Fitting an antibody Fv to a mixed polar and nonpolar site on Holo

A binder that covers nonpolar side chains must also compensate any neighboring polar groups that it takes out of water. This was the problem posed by Holo, a protein from an unclassified Streptomyces, where hydrophobic helix residues lay among charged side chains and loops.

Target sequence: MSRPVTQVKEWILRRHPDRSDIPADLDLIENRLIDSLAFAEFLFLLEELSGRSIDRDNLQVDDFRTLTSIEEKFLGVVAR

Starting antibody Fv: VH: QVQLQESGPGLVKPSETLSLTCTVSGGSISSSKYAWGWIRQPPGKGLEWIGSINYSGLTFYNPSLKSRVTISVDTSKNQFSLKMNSMTAADTAVYYCARVDQSSAISLLFGENVYFDYWGQGTLVTVSS VL: QSALTQPPSVSGAPGQRVAISCTGSSANIGLGYDVHWYQQLPRTAPKLLIYGNNKRASGVPDRFSGSQSGTSASLVITGLQPEDEADYFCQSFDFSLNANVFGTGTKVTVL

Computed backbone of the complex, before any changes:
Amino acid sequence: MSRPVTQVKEWILRRHPDRSDIPADLDLIENRLIDSLAFAEFLFLLEELSGRSIDRDNLQVDDFRTLTSIEEKFLGVVAR
Amino acid sequence: QVQLQESGPGLVKPSETLSLTCTVSGGSISSSKYAWGWIRQPPGKGLEWIGSINYSGLTFYNPSLKSRVTISVDTSKNQFSLKMNSMTAADTAVYYCARVDQSSAISLLFGENVYFDYWGQGTLVTVSS
Amino acid sequence: QSALTQPPSVSGAPGQRVAISCTGSSANIGLGYDVHWYQQLPRTAPKLLIYGNNKRASGVPDRFSGSQSGTSASLVITGLQPEDEADYFCQSFDFSLNANVFGTGTKVTVL
């Protein structure tokens, strides 16, 4: 099994066949690699990969700008 | 209550750069809850969104204007600014600054489903021939 | 040509009902983007009236109501009063233009 952040990258790349890779610090929103139409499905992916519920009423802009931010905020946290 | 006030020159020569500043009082420009936007209205006509900037520095511009527009924030003065290059007579309008609020948590993330809950008084900018 | 089209004017007598349409498309209202409404009194800045399709801004009387269906939205004013004479603009987001867009505007005249 690939790491969760690699699965996130692959999910994004499947929707953008003209792009071969996504650098970890590339702004996903500015480059329209994630948009509002895909966002609900994207959040379900993050919840499935992390095994935790994401509070949709407390989303922070900076959490979603890069693969690094997504991994830190949603995927890389050790379970308590 | 938050209050917004535009300042800047009322007259700009063709091909020059417009520079406007919006001063925010009664609230912090650094708040993670809001973004800050510019809207214009040619005399006797409708409203056109220019762009917005959020607390993290993420900018959203109307693609029809994007090549000419820069929006920036000065947190030390609680101000945000508009620069618009290459002004023409078609750019003559009342320019408003506004606070951008959201109807859902994702609105500021994509610059979508946002609304403008407090507006400045507006400042007329005339581009002389 | 405009992404959101409104009638240029509507009128009614005091106490009557007027409705203002905001006609969009599958690129904006039809994709599920919210509609917001603004009132602009003569020579003043716009003021938020309705947000999120049907929620009244603080201090807005309940005779103002908004609704959305399909690719269109409507602002309804019941019990029309002389101070309601103003220009009204709808606003939404258009995915194809990648922009916040305002409607063409409607002048409400109180007879």

Binder residues carry H: for the heavy chain or L: for the light chain, target residues have no prefix, and numbering is sequential along each chain. Every structure and change in binding described here was computed rather than measured.

In the starting model, H:I106, H:L109 and H:F110 of CDR-H3 covered a patch that included I29, F39, V61 and F64. H:E112 and L:Y33 hydrogen-bonded to S36, while CDR-H2 met V61 and R65. This design was the first reference, meaning the best design so far, against which each mutant was compared.

1. Changing N to D at position H:54 and Y to R at position H:55 was predicted to leave binding about the same. In CDR-H2, H:D54 grazed V61 as the asparagine had, while H:R55 gave up the tyrosine's packing on V61 without finding a steady partner. That packing therefore seemed dispensable. Neither mutation was kept.

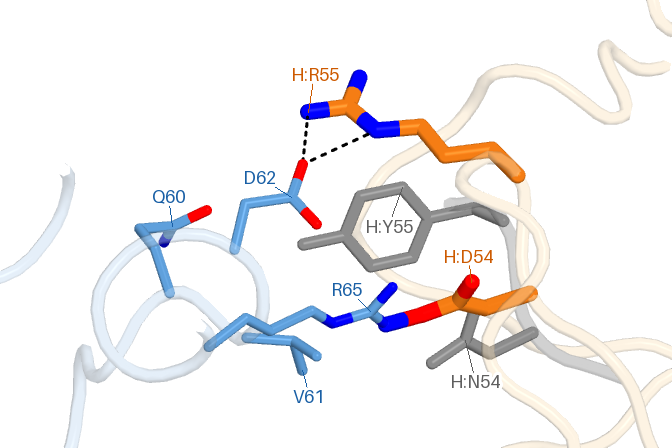
Y to R at H:55 and N to D at H:54 near Q60, V61, D62 and R65, with old side chains gray, new ones orange and target residues blue. Each close-up shows one of several predicted models, with close polar atoms joined by dashes; some don't hold up in repeat predictions, and the text doesn't count them.

2. Y to E at position H:55, with A to L at position H:105, also made little predicted difference and was not retained. H:E55 lost contact with V61. In CDR-H3, the alanine had rested against D57 and L59, but the larger leucine only brushed R56 and L59. Hydrogen bonds from H:S56 to R65 and L:Y33 to S36 disappeared too, and the contacts did not explain why these losses were tolerated.

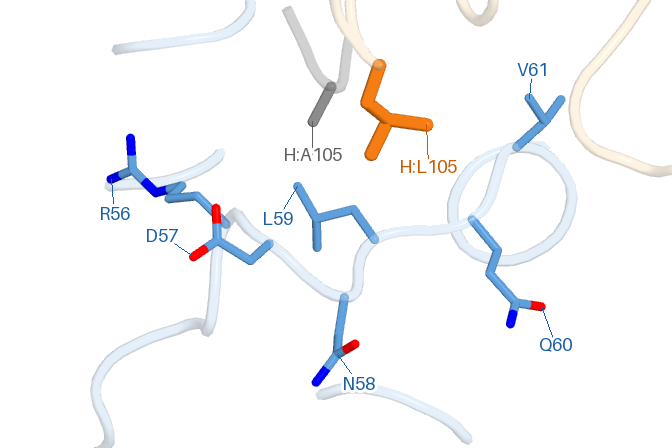
A to L at H:105 beside target residues R56 to V61.

3. E to Y at position H:112 was predicted to weaken binding, so the glutamate stayed. This CDR-H3 residue had hydrogen-bonded to S36, and a bulky phenol may have been a poor substitute for its carboxylate. The mutant could not be placed reliably on the target, however, leaving its contacts unknown.

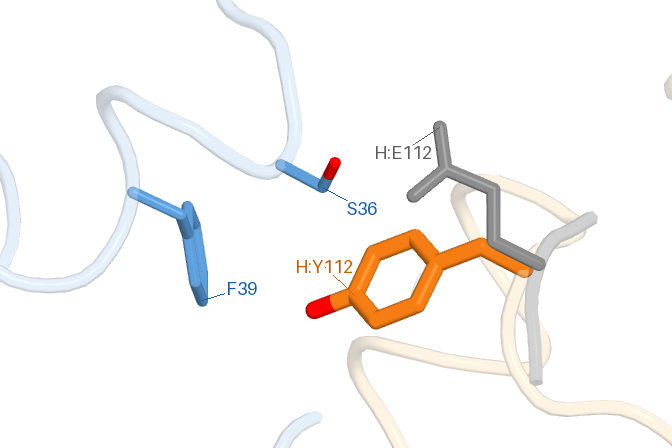
E to Y at H:112, overlaid on the reference pose near S36 and F39.

4. With L to S at position H:108 and Y to W at position L:33, predicted binding was essentially unchanged. The CDR-H3 leucine had only a marginal contact with V61 to lose. In CDR-L1, tryptophan replaced the hydrogen bond to S36 with glancing contacts to S36 and L37. Neither original side chain appeared essential, and the reference stood.

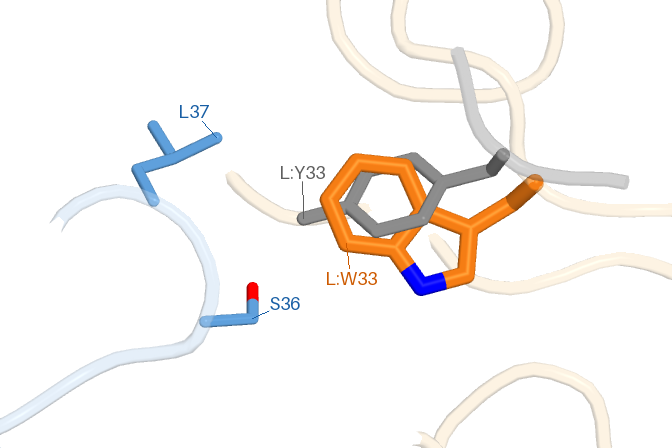
Y to W at L:33 beside S36 and L37.

5. L to F at position H:109 was predicted to be roughly neutral and was not adopted. Leucine had packed against I29, F39, V61 and F64. The ring kept the last two but exchanged the others for L59 and Q60, and L:Y33 lost its bond to S36. Extra bulk apparently redistributed the packing without improving it.

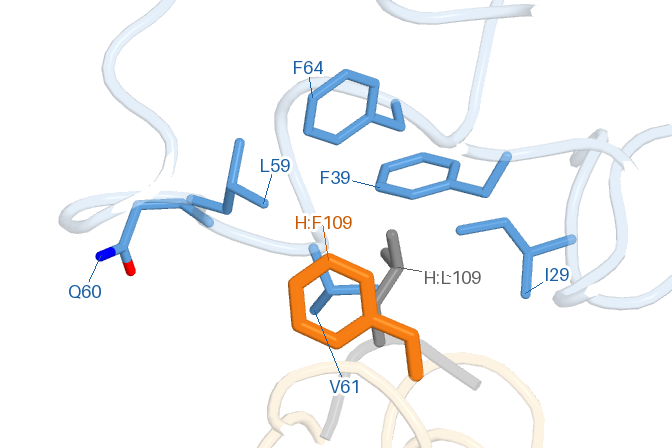
L to F at H:109 among I29, F39, L59, Q60, V61 and F64.

6. L to R at position H:108 was predicted to strengthen binding, and this mutant became the reference. Where leucine had skimmed V61, arginine hydrogen-bonded to the backbone of L59. Loops often leave carbonyl oxygens exposed, and a long side chain ending in hydrogen-bond donors probably suited this one for that reason.

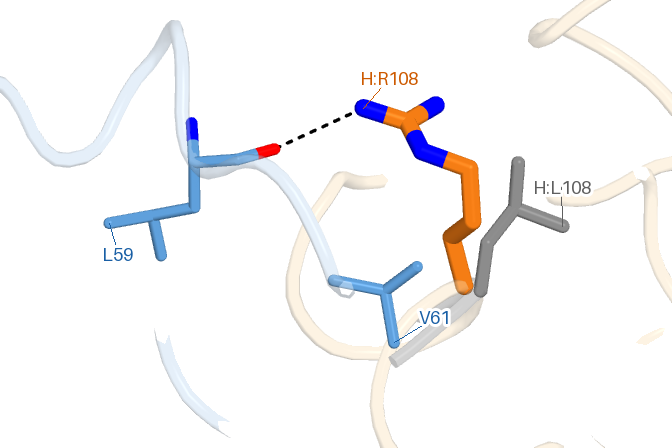
L to R at H:108 beside L59 and V61.

7. Combining Y to L at position H:55 with L to P at position H:58 left predicted binding about level. H:L55 had no lasting contact with V61, while the CDR-H2 proline lay against I29, E30 and V61 instead of R65. H:R108 lost its bond to L59, so gains and losses may have cancelled. Both mutations were dropped.

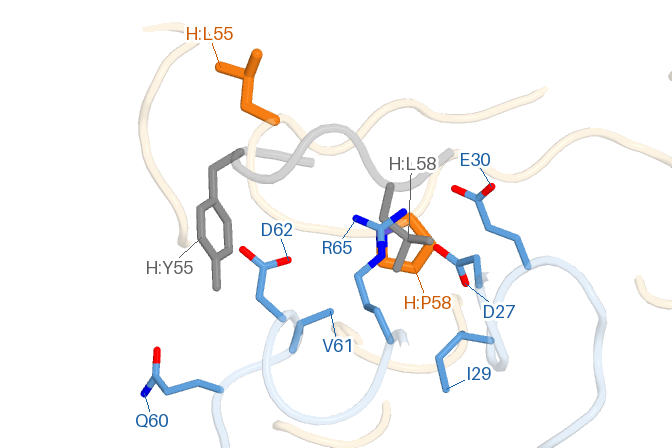
L to P at H:58 and Y to L at H:55 near I29, E30, V61 and R65.

8. L to I at position H:109, together with Y to K at position L:33, was predicted to strengthen binding. In the reference, the leucine touched F39, L59 and V61, and isoleucine added F64. Lysine hydrogen-bonded to S36, which the tyrosine by then scarcely reached. H:L58 also gained V61, and the L:F95 backbone replaced L:N98 as a hydrogen-bond partner of R32. Either mutation could have supplied the benefit, and both were carried forward.

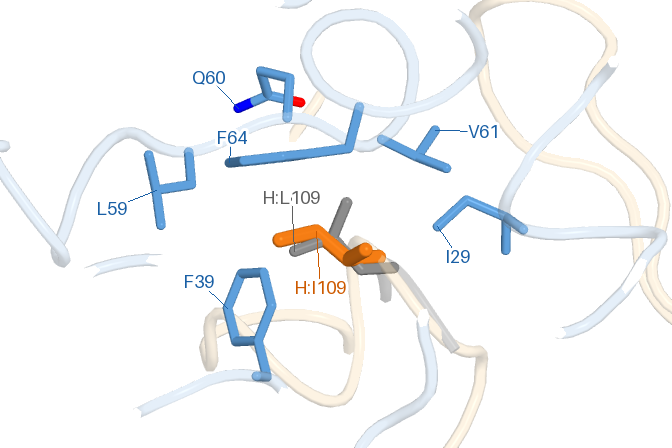
L to I at H:109 with F39, L59, V61 and F64.

9. Y to G at position H:115 and D to S at position L:34 were together predicted to weaken binding and were discarded. Neither position had a steady target contact before or after, yet H:L58 lost its packing on V61. The effect was presumably indirect, perhaps through poorer support for CDR-H3 or CDR-L1, where these residues sat.

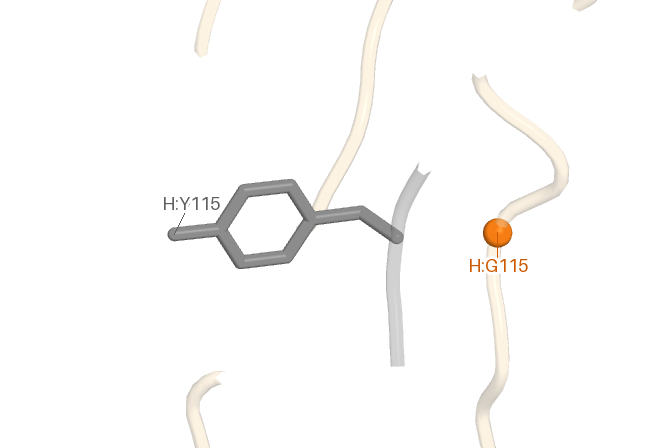
Y to G at H:115, with no target residue close enough to show.

10. D to N at position H:101, paired with F to R at position L:95, weakened predicted binding and was rejected. Neither residue at H:101 in CDR-H3 engaged the target. In CDR-L3, arginine kept the contact with L37, replaced packing on D35 with a salt bridge, and hydrogen-bonded to S36, but the backbone bond to R32 vanished. H:T59 and H:F60 gained contacts, whereas H:R108 lost its bond to L59, H:Y55 its bond to Q60, and H:L58 its packing on V61. The new salt bridge apparently could not offset the wider rearrangement.

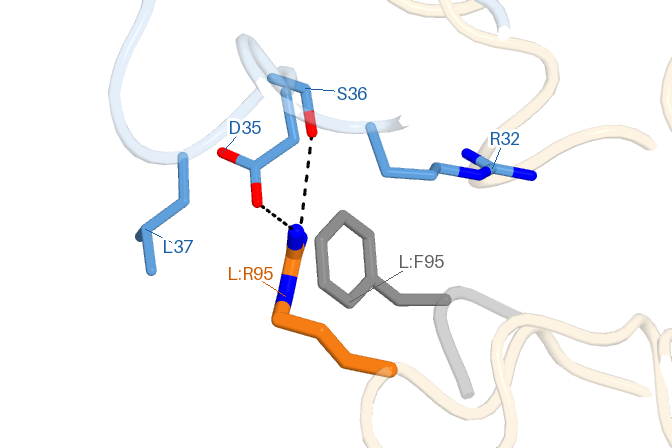
F to R at L:95 beside R32, D35, S36 and L37.

11. R to M at position H:108 and K to M at position L:33 were jointly predicted to weaken binding, so both basic residues stayed. Methionine is long but lacks their charge and donor groups. The bonds to the D57 and L59 backbone and to S36 were lost, along with contacts including H:I109 against F39, although H:S56 gained bonds to R65. The missing donors were a likely cause, but their shares could not be separated.

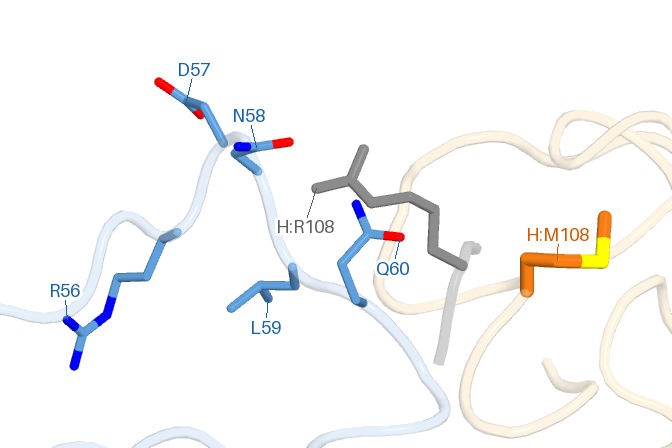
R to M at H:108 along the target loop from R56 to Q60.

12. I to V at position H:109 was predicted to strengthen binding and entered the reference. Valine met the same residues, F39, L59, V61 and F64, so the contacts alone gave no explanation. A side chain with the same beta branching and one carbon fewer may have fitted with less strain.

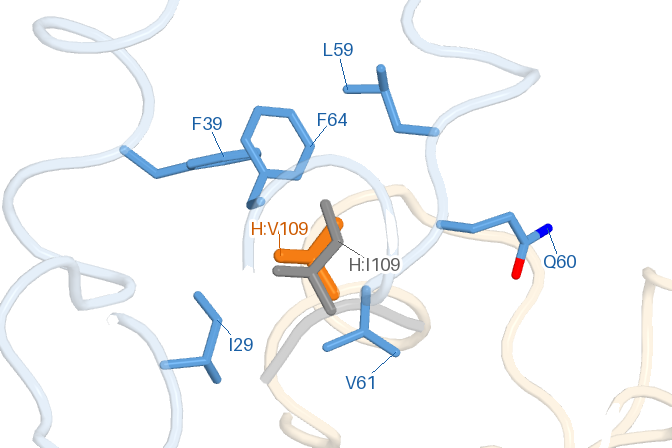
I to V at H:109 among F39, L59, V61 and F64.

13. Changing L to H at position H:58 and L to S at position L:31 strengthened predicted binding, and both were kept. H:L58 had lain against V61 and D62, whereas histidine packed against V61 and R65 and hydrogen-bonded to the latter. In CDR-L1, serine gave up most of the contact with L37. Elsewhere, H:A105 gained packing on L59 and L:F95 lost packing on R32. Histidine's ability both to pack and to accept a hydrogen bond offered a plausible reason, though it was not tested alone.

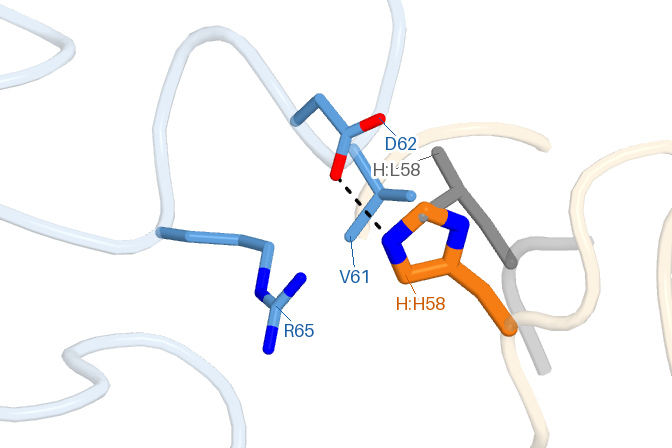
L to H at H:58 beside V61, D62 and R65.

14. S to T at position H:32, with R to Y at position H:108, was predicted to weaken binding greatly and was rejected. The CDR-H1 serine had merely grazed Q60, while the arginine had bonded to the backbone of R56, D57 and L59, a network that one tyrosine hydroxyl could hardly reproduce. Losing arginine was thus the likelier cause, but the mutations came together and no dependable bound structure emerged.

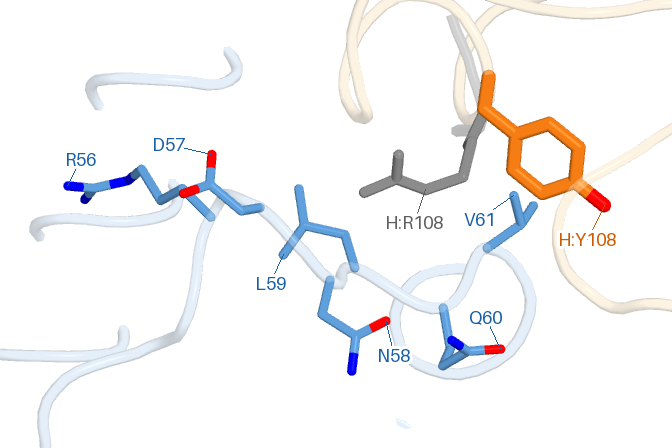
R to Y at H:108, overlaid on the reference pose beside R56 to V61.

15. S to E at position H:56 and F to S at position L:95 produced no clear change in predicted binding and were not kept. The CDR-H2 residue traded a faint contact with D62 for one with Q60. L:S95 lost the packing on L37 but preserved the backbone bond to R32, which needs no particular side chain. H:H58 lost its bond to R65 as the H:T59 backbone gained one, possibly in compensation.

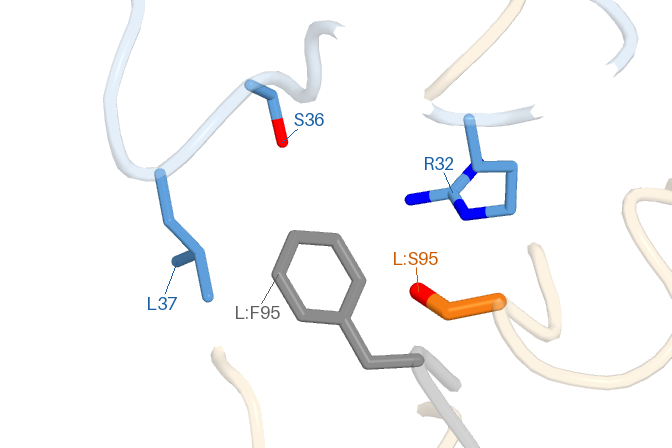
F to S at L:95 beside R32, S36 and L37.

The best design overall was mutant 13, predicted to bind far more strongly than the start. It differed by H:H58, H:R108, H:V109, L:S31 and L:K33, and its confidently modelled interface also included a salt bridge from framework residue H:K66 to E30.

Final sequence: VH: QVQLQESGPGLVKPSETLSLTCTVSGGSISSSKYAWGWIRQPPGKGLEWIGSINYSGHTFYNPSLKSRVTISVDTSKNQFSLKMNSMTAADTAVYYCARVDQSSAISRVFGENVYFDYWGQGTLVTVSS VL: QSALTQPPSVSGAPGQRVAISCTGSSANIGSGKDVHWYQQLPRTAPKLLIYGNNKRASGVPDRFSGSQSGTSASLVITGLQPEDEADYFCQSFDFSLNANVFGTGTKVTVL

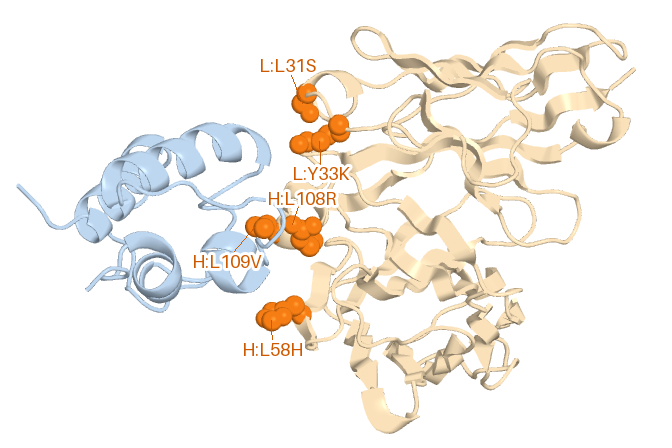
The final complex, with the target pale blue, the binder pale orange and side chains that differ from the start as orange spheres.

For this target, the predictions favored a nonpolar center bordered by hydrogen bonds. H:I106, H:V109 and H:F110 covered the patch around F39, although only H:109 was varied, and there compact valine was preferred while a ring added nothing. At the border, the clearest preferences were arginine at H:108, donating to the loop backbone at R56, D57 and L59, and glutamate at H:112, facing S36. Lysine at L:33 near S36 and histidine at H:58 near R65 were also favored, each as part of a pair. The predictions argued against replacing H:R108 or H:E112 with nonpolar or aromatic residues, gaining a salt bridge at the expense of existing bonds, and assuming that residues outside the contact surface could be trimmed freely.